# Substitutions in a Helical Minibinder of EngB

An arginine stands among glutamates on one helix of the probable GTP-binding protein EngB from Hydrogenophaga, offering both a positive charge and a long hydrocarbon stem. Nearby, another helix presents a lysine and a patch of alanine, isoleucine and leucine. This surface was the target of a 79-residue minibinder.

Target sequence: MTHDPTADPGQDPRLAHGWLHTARFLTTAPQLEHLPALEVPEIAFVGRSNAGKSTAINTLTQQKRLAFASKTPGRTQAINLFSLGKQGVTDAVLADLPGYGYAAVPREAKLRWQRVMANYLLTRPNLAAVVLLVDPRLGLTELDETLLEAIRPRVEQGLKFLLLLTKADKLTRTEANKALAIAKLQSAGGEARLFSALKKQGLDEVATLLWRWSHEPDADGGDEKGKGLDPGEPEPDALD

Starting binder sequence: SSDEEDAKEIKKQVKIVKKLFKKLKRILKNGEDGRKAYMELIRGMVRILKNATDKIFPVLFKILAKILKEAKRELKEAQ

Backbone model:
């Protein structure tokens, strides 16, 4: 009898990695109203433009050019969708939301991004999880904090949340442990993880979380659309 | 700094957090919405932890995480 990777995903993350590798471009929604109606769980990736979002998506999916950062700010509110699933059977989607917070970004573009994000969070019925990417050396920006406040009611009602601390290879061990501990408090019921695309740090843990969120039933016996209530809390033993 | 100074600093910061938690509990006992007070508690904990030295951080975090866990339970039970 073989082991059951779904019973202990940390022992064999190859299932999650293989699933993420199925990622394929599905569509671009130029504006929020152009998003297709989907019944599968949607995982949204959000963050400041230089937080490493496109690199994280490409590293997690093992596809070099799947996601890319736009160099044409202010022209688009475009959301790129990528399907996940084997043999043409889509069982989840990744949503790559436009980045925010360029240095020298006009105030108008910043306000428009805030509007798009708020509307996306309020209106997207199949949204199952949000991954917020933050460079821990810079910490949370004002826009990151605004996002956290906006999603909190949804997280309390079952939206999954991951605060992903990118570029962890740039931190000492002490800095990383401190940043992670604080991030766990700030996630307020969600998850927090250290991540480095360069050093391939945190890939197994993040891939496993995304797989679970898309496939496992809610622990509270909730909706199978990934609308589970998992109000994660700071772990008392977050420090080594 | 000395071990004695570190212990005093930890006690000082824990007192601040416990006052915020007591405020939350009073609001919930009155049947009022505790969401703002809960957020004040979290912001206070984050500020305190960001300013903590590396030496006191692990001890302070462990204490504050326990308080936050209790605060979350109180908020859920008041619903």
């Amino acid at each position: 009898m073989t082991h059951d990777p779904t019973a202990d995903p940390g022992q064999d993350p190859r299932l999650a990695h293989g699933w993420l590798h199925t990622a394929r471009f599905l569509t671009t929604a130029p504006q929020l109203e152009h998003l297709p109606a989907l019944e599968v769980p949607e995982i949204a990736f959000v963050g400041r433009s230089n937080a490493g979002k496109s690199t994280a998506i490409n590293t997690l999916t093992q596809q070099k050019r799947l996601a890319f950062a736009s160099k044409t700010p202010g022209r688009t509110q475009a959301i790129n969708l990528f399907s996940l699933g084997k043999q043409g059977v889509t069982d989840a989607v990744l949503a790559d939301l436009p980045g925010y917070g360029y240095a020298a970004v006009p105030r108008e573009a910043k306000l428009r991004w805030q509007r798009v994000m708020a509307n996306y969070l309020l209106t997207r019925p199949n949204l199952a999880a949000v991954v917020l990417l933050v460079d821990p050396r810079l910490g949370l920006t004002e826009l990151d904090e605004t996002l956290l406040e906006a999603i909190r009611p949804r997280v309390e009602q079952g939206l999954k949340f991951l605060l992903l601390l990118t570029k962890a290879d740039k931190l000492t061990r002490t800095e990383a442990n401190k940043a992670l501990a604080i991030a766990k408090l700030q996630s307020a019921g969600g998850e927090a993880r250290l991540f480095s695309a360069l050093k391939k740090q945190g890939l197994d843990e993040v891939a496993t979380l995304l797989w679970r969120w898309s496939h496992e039933p809610d622990a509270d016996g909730g909706d199978e659309k990934g609308k589970g209530l998992d109000p994660g809390e700071p772990e008392p033993d977050a420090l080594d | 700094s000395s071990d004695e100074e570190d212990a005093k600093e930890i006690k000082k910061q824990v007192k601040i957090v416990k006052k915020l938690f007591k405020k939350l509990k009073r609001i919930l006992k009155n049947g009022e919405d505790g969401r703002k007070a809960y957020m004040e508690l979290i912001r206070g904990m984050v500020r305190i932890l960001k300013n903590a030295t590396d030496k006191i951080f692990p001890v302070l975090f462990k204490i504050l995480a326990k308080i936050l866990k209790e605060a979350k339970r109180e908020l859920k039970e008041a619903q």

The binder's second helix ran from that arginine, Arg152, to the target's Ile182, while its third helix covered the target's Ala181 and Leu185. Below, residues numbered up to 79 belong to the binder and all higher numbers to the target. Every structure and outcome was computed, and none was measured in a laboratory.

## 1. Phe61Met + Lys72Met

The predicted change in binding for Phe61Met + Lys72Met was negligible. Met61 kept the phenylalanine's contacts with Ala181 and Leu185 and also reached Ile182. Met72 lay against Ala188, whereas the lysine had only grazed Gly189. The binder shifted, and Met39 met the target's Glu149. These added contacts brought no evident advantage, and the starting design remained the current lead.

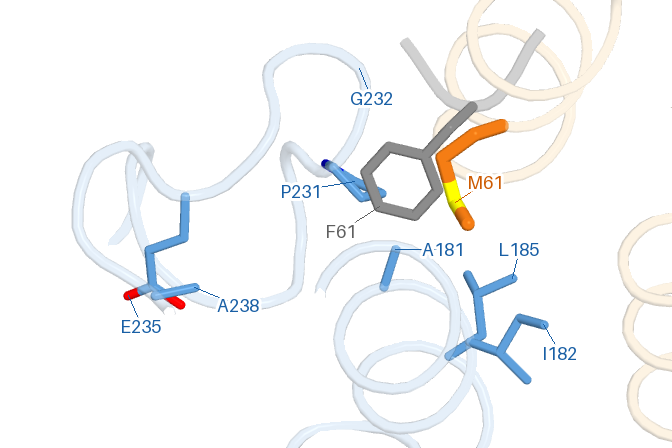
Phe61Met is shown beside Ala181, Ile182 and Leu185, with the old side chain gray, the new one orange and target residues blue. The close-ups each come from a single predicted structure, whose polar contacts are dashed; the text follows the consensus of the predictions, so the two can differ.

## 2. Val46Thr + Leu49Trp

Adding Val46Thr + Leu49Trp was expected to make binding far weaker. On the second helix, Val46 had rested against Gln186 and Leu49 against Ile182, but the variant could not be placed reliably on the target. A polar hydroxyl at 46, a bulky indole at 49, or both may have spoiled a close fit.

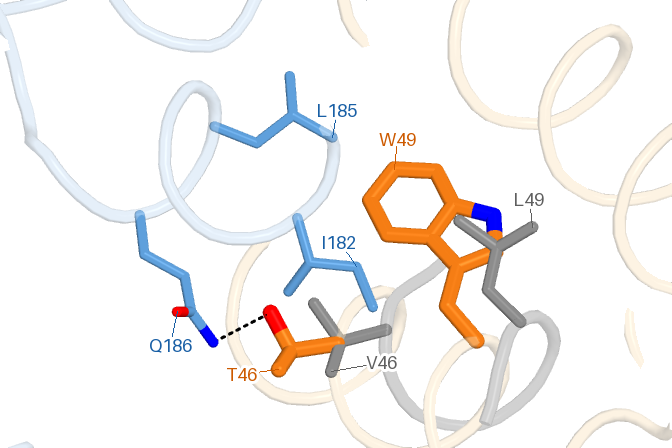
Val46Thr + Leu49Trp is shown with target Ile182, Leu185 and Gln186.

## 3. Phe57Tyr

One would have expected the Phe57Tyr variant to bind far more weakly than the current lead. Phe57 had nestled among Lys178, Ala181 and Ile182, and with tyrosine no dependable complex emerged. The rings differ only by a hydroxyl, which suggested that this largely nonpolar niche lacked either room or a hydrogen-bonding partner for it.

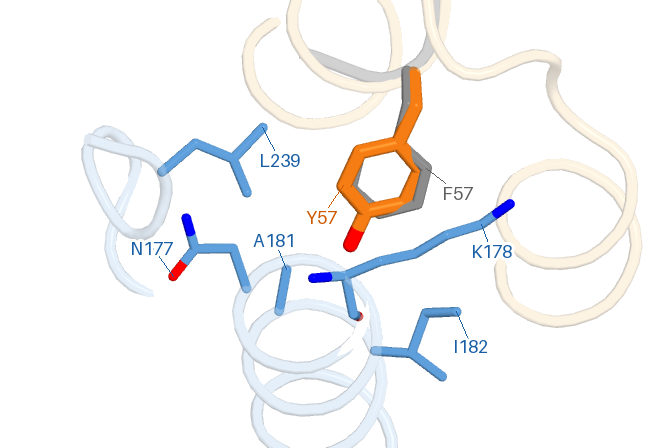
Phe57Tyr is superimposed on the earlier design's pose, near target Lys178, Ala181 and Ile182.

## 4. Arg35His

The Arg35His variant was predicted to bind more strongly. Arg35 had formed a salt bridge with Glu156, but it also sat close to the positive Arg152. His35 gave up the bridge and only brushed Arg152, while the binder moved and Met39 gained contact with Glu149. Relief of charge repulsion by the shorter, mostly neutral histidine plausibly outweighed the lost ion pair. This variant became the current lead.

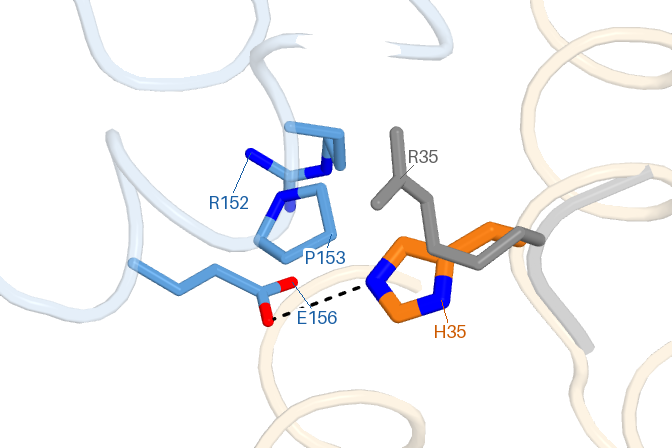
Arg35His is shown with target Arg152, Pro153 and Glu156, the old binder superimposed on the new pose.

## 5. Arg43Gly + Lys50Arg

The Arg43Gly + Lys50Arg substitutions reduced modelled affinity. In the current lead, Arg43 lay against Glu145 and formed a salt bridge with it, whereas glycine made no lasting contact. Lys50 had skimmed Ile182, and in the shifted complex Arg50 added only glancing contacts with Gly139 and Lys178. The lost bridge and glycine's tendency to loosen helices were both possible causes, although Arg50 could have contributed.

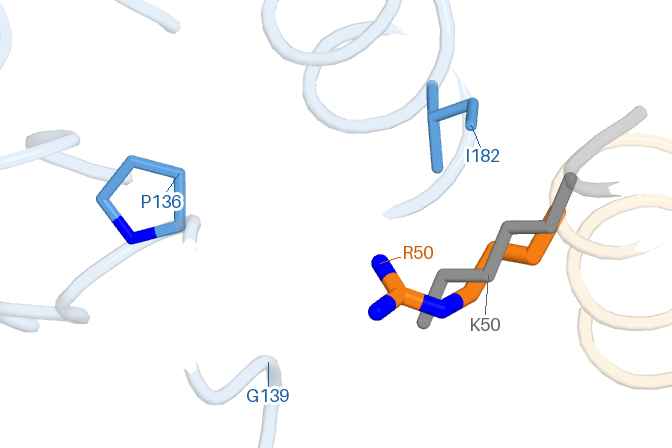
Lys50Arg is shown with target Pro136, Gly139 and Ile182.

## 6. Ile42Asn + Phe57Glu

For Ile42Asn + Phe57Glu, the computed change in binding was a large decrease. Ile42 had leaned on Gln186, and Phe57 had occupied its niche beside Ala181 and Ile182. With both made polar, no credible bound arrangement was found. Burying an amide or carboxylate costs favorable interactions with water, and nearby Lys178 apparently did not compensate.

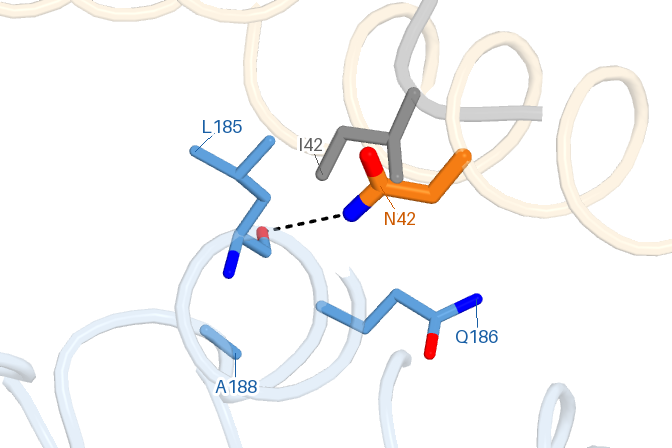
Ile42Asn is shown with target Leu185, Gln186 and Ala188.

## 7. Phe61Val + Lys72Leu

Introducing Phe61Val + Lys72Leu was predicted to make binding far tighter. Val61 kept contact with Ala181 but released Leu185. Leu72 settled against Ala188, replacing the lysine's faint contacts with Arg152, Ala188 and Gly189, and the binder's Gln79 reached Glu156.

Methionines at these positions had been neutral in the starting design, although Met72 also met Ala188. The shape of the compact, branched side chains may therefore have mattered more than nonpolar character alone. Neither substitution could be credited separately, and both joined His35 in the current lead.

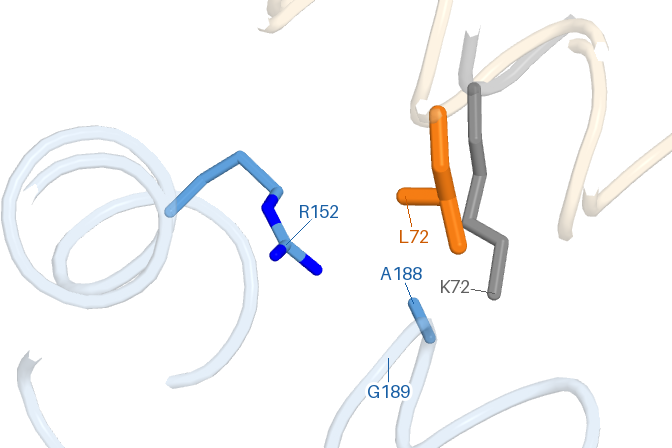
Lys72Leu is shown with target Arg152, Ala188 and Gly189.

## 8. Lys36Leu + Asp54Phe

Compared with the current lead, Lys36Leu + Asp54Phe was expected to bind much more weakly. Asp54, in the loop between the contacting helices, had formed a salt bridge with Lys178, and Phe54 lay on Thr174 instead. Leu36 lost the lysine's marginal contact with Glu149. The binder shifted, gaining a backbone hydrogen bond between Lys50 and Lys178, but His35 lost its hold on Arg152 and Glu156, and Gln79 no longer rested on Glu156. The loop's ion pair may have helped keep the whole interface aligned.

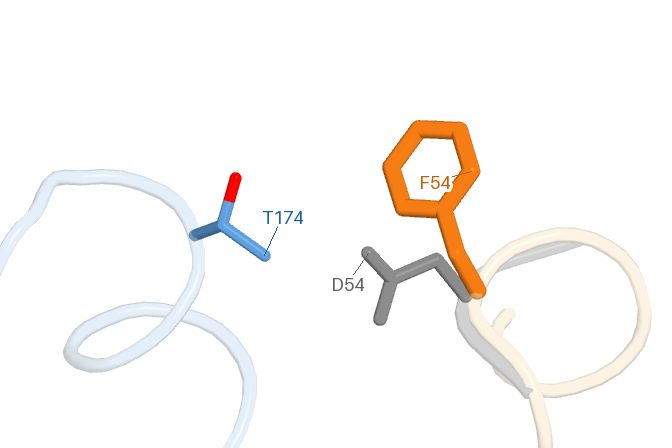
Asp54Phe is shown with target Thr174, the old binder overlaid on the new pose.

## 9. Val46Tyr

The Val46Tyr variant was predicted to bind far less strongly. Valine had fitted against Ile182 and Gln186, whereas tyrosine left the binder's placement uncertain. The large phenolic ring probably could not be accommodated where the two proteins approached so closely.

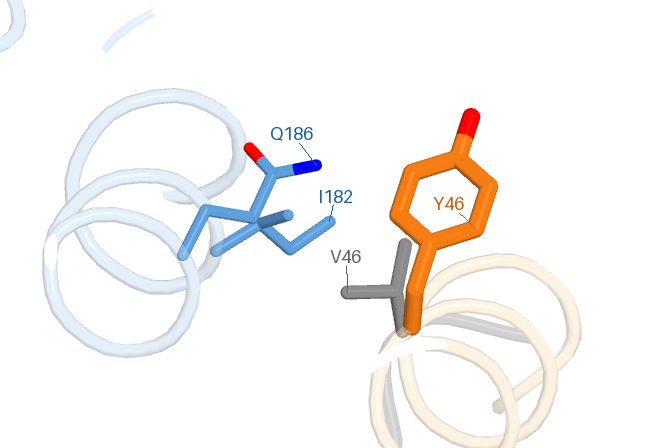
Val46Tyr is overlaid on the earlier design's pose, beside target Ile182 and Gln186.

## 10. Met39Ala + Leu75Trp

The Met39Ala + Leu75Trp substitutions sharply reduced computed affinity. Met39 had spanned Leu148 and Glu149, but alanine reached only the latter. Trp75 pressed on Arg152, where leucine had lightly touched that residue and Glu156. Meanwhile, His35 and Gln79 both lost hydrogen bonds to Glu156. The shorter side chain may have left a gap, and the larger one may have disturbed its polar neighbors.

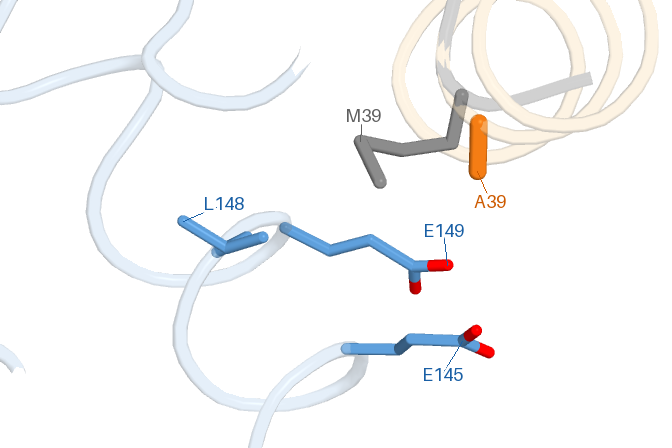
Met39Ala is shown with target Glu145, Leu148 and Glu149.

## 11. His35Arg + Leu72Asp

The predicted effect of His35Arg + Leu72Asp was a large decrease in binding. In the current lead, His35 lay against Arg152, Pro153 and Glu156 and hydrogen-bonded to the glutamate. Arginine retained only Pro153. Asp72 exchanged the leucine's contact with Ala188 for a salt bridge to Arg152, and Gln79 lost its packing against Glu156. As with the original Arg35, an ion pair did not ensure a better design, perhaps because it could not repay the lost fit.

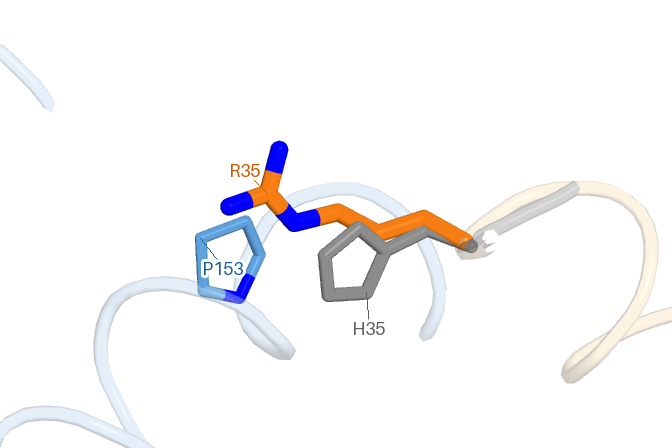
His35Arg is shown with target Pro153, the old binder superimposed on the new pose.

## 12. His35Tyr + Ile42Trp

Adding His35Tyr + Ile42Trp was expected to weaken binding greatly. His35 had fitted beside Arg152 and Glu156, and Ile42 against Gln186, but the variant yielded no trustworthy complex. Both side chains grew, so crowding at either site was a reasonable inference.

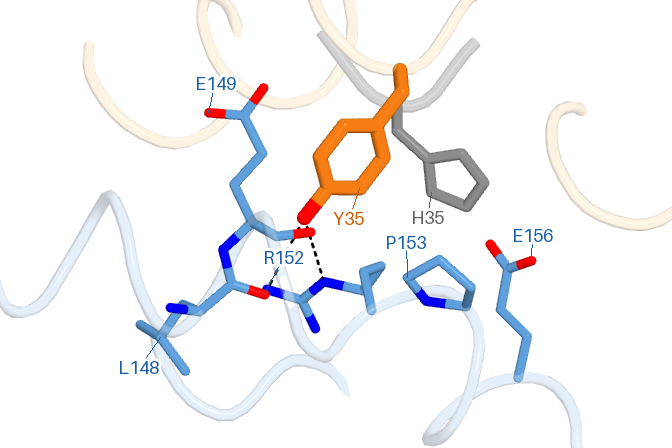
His35Tyr is shown with target Arg152, Pro153 and Glu156.

## 13. Val46Lys + Asp54Glu

One would have expected Val46Lys + Asp54Glu to hold the target far more weakly than the current lead did. Val46 had contacted Ile182 and Gln186, and Asp54 had paired with Lys178. The variant had no well-defined binding position. Since glutamate preserved the loop's charge, a long, charged lysine at the sensitive position 46 seemed the likelier cause, though it was not tested alone.

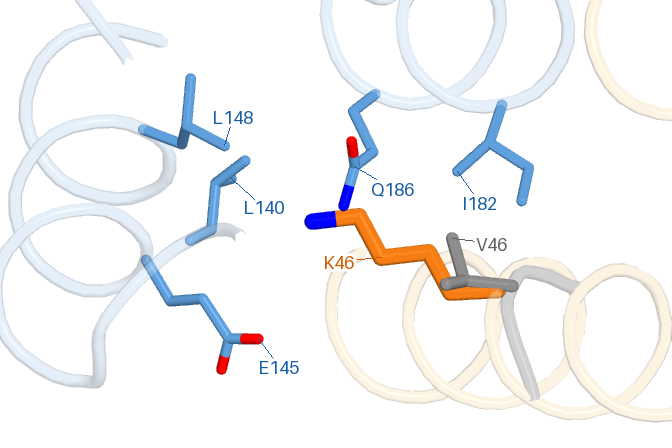
Val46Lys is placed on the earlier design's pose, among target Leu148, Ile182 and Gln186.

## 14. Arg43Tyr + Leu75Gln

The Arg43Tyr + Leu75Gln variant was modelled as binding much less strongly. In the current lead, Arg43 only grazed Glu145, and Leu75 only brushed Arg152 and Glu156, yet the variant could not be positioned with confidence. Such light contacts did not explain so large a loss.

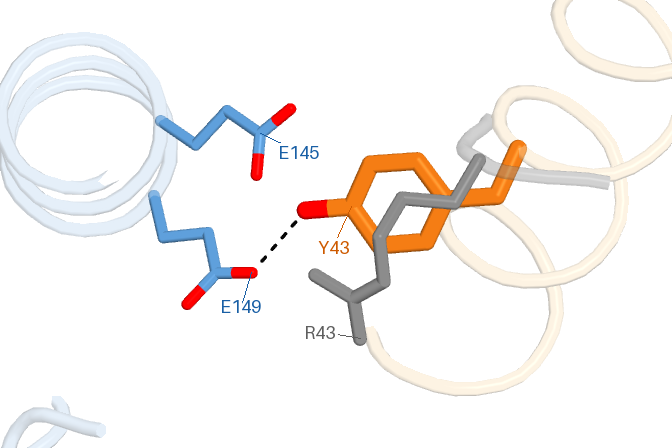
Arg43Tyr is shown with target Glu145 and Glu149.

## 15. Leu64Phe + Ala65Thr

The Leu64Phe + Ala65Thr substitutions enhanced predicted affinity. Leu64 had made no persistent contact, whereas phenylalanine just reached Leu185. Ala65 had skimmed Leu185, and threonine instead rested on Leu229, in a loop near the target's C terminus. Together they may have broadened the third helix's contact surface, and both were kept.

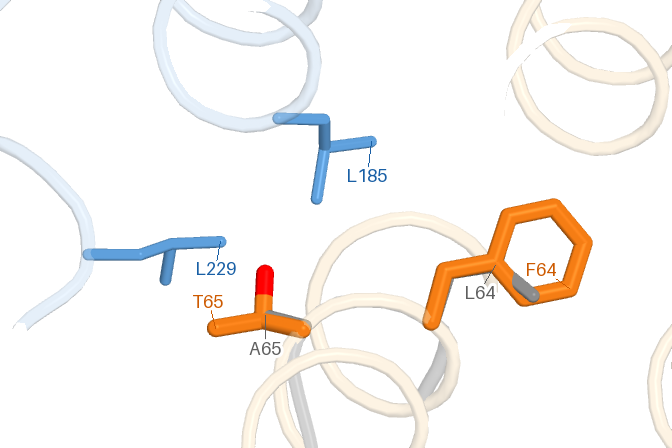
Leu64Phe + Ala65Thr is shown with target Leu185 and Leu229, the old binder overlaid on the new pose.

## What the target favored

The best design carried Arg35His + Phe61Val + Leu64Phe + Ala65Thr + Lys72Leu. Its interface was modelled with confidence, and it was predicted to bind far better than the start.

Final binder sequence: SSDEEDAKEIKKQVKIVKKLFKKLKRILKNGEDGHKAYMELIRGMVRILKNATDKIFPVLVKIFTKILKEALRELKEAQ

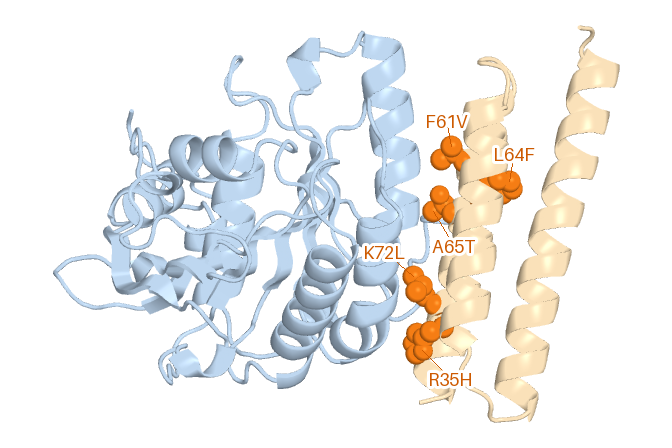
The final complex is shown with the target pale blue, the binder pale orange and side chains that differ from the start as orange spheres.

The predictions favored a closely fitted nonpolar set of binder residues, Ile42, Val46, Leu49 and Phe57, against the target helix running from Lys178 to Gln186. Tyrosine alone at either 46 or 57 was severely penalized. Along the third helix, they favored branched Val61 and Leu72 together, facing Ala181 and Ala188, and Phe64 with Thr65, facing Leu185 and Leu229.

Near the target's Arg152 and Glu156, histidine was preferred to arginine at 35. Paired substitutions suggested, less conclusively, keeping Met39 against Leu148, Leu75 beside Arg152, and the salt bridges from Arg43 to Glu145 and Asp54 to Lys178. The predictions argued against adding bulk, polarity or charge to the nonpolar center, and against giving up a close fit for a new salt bridge.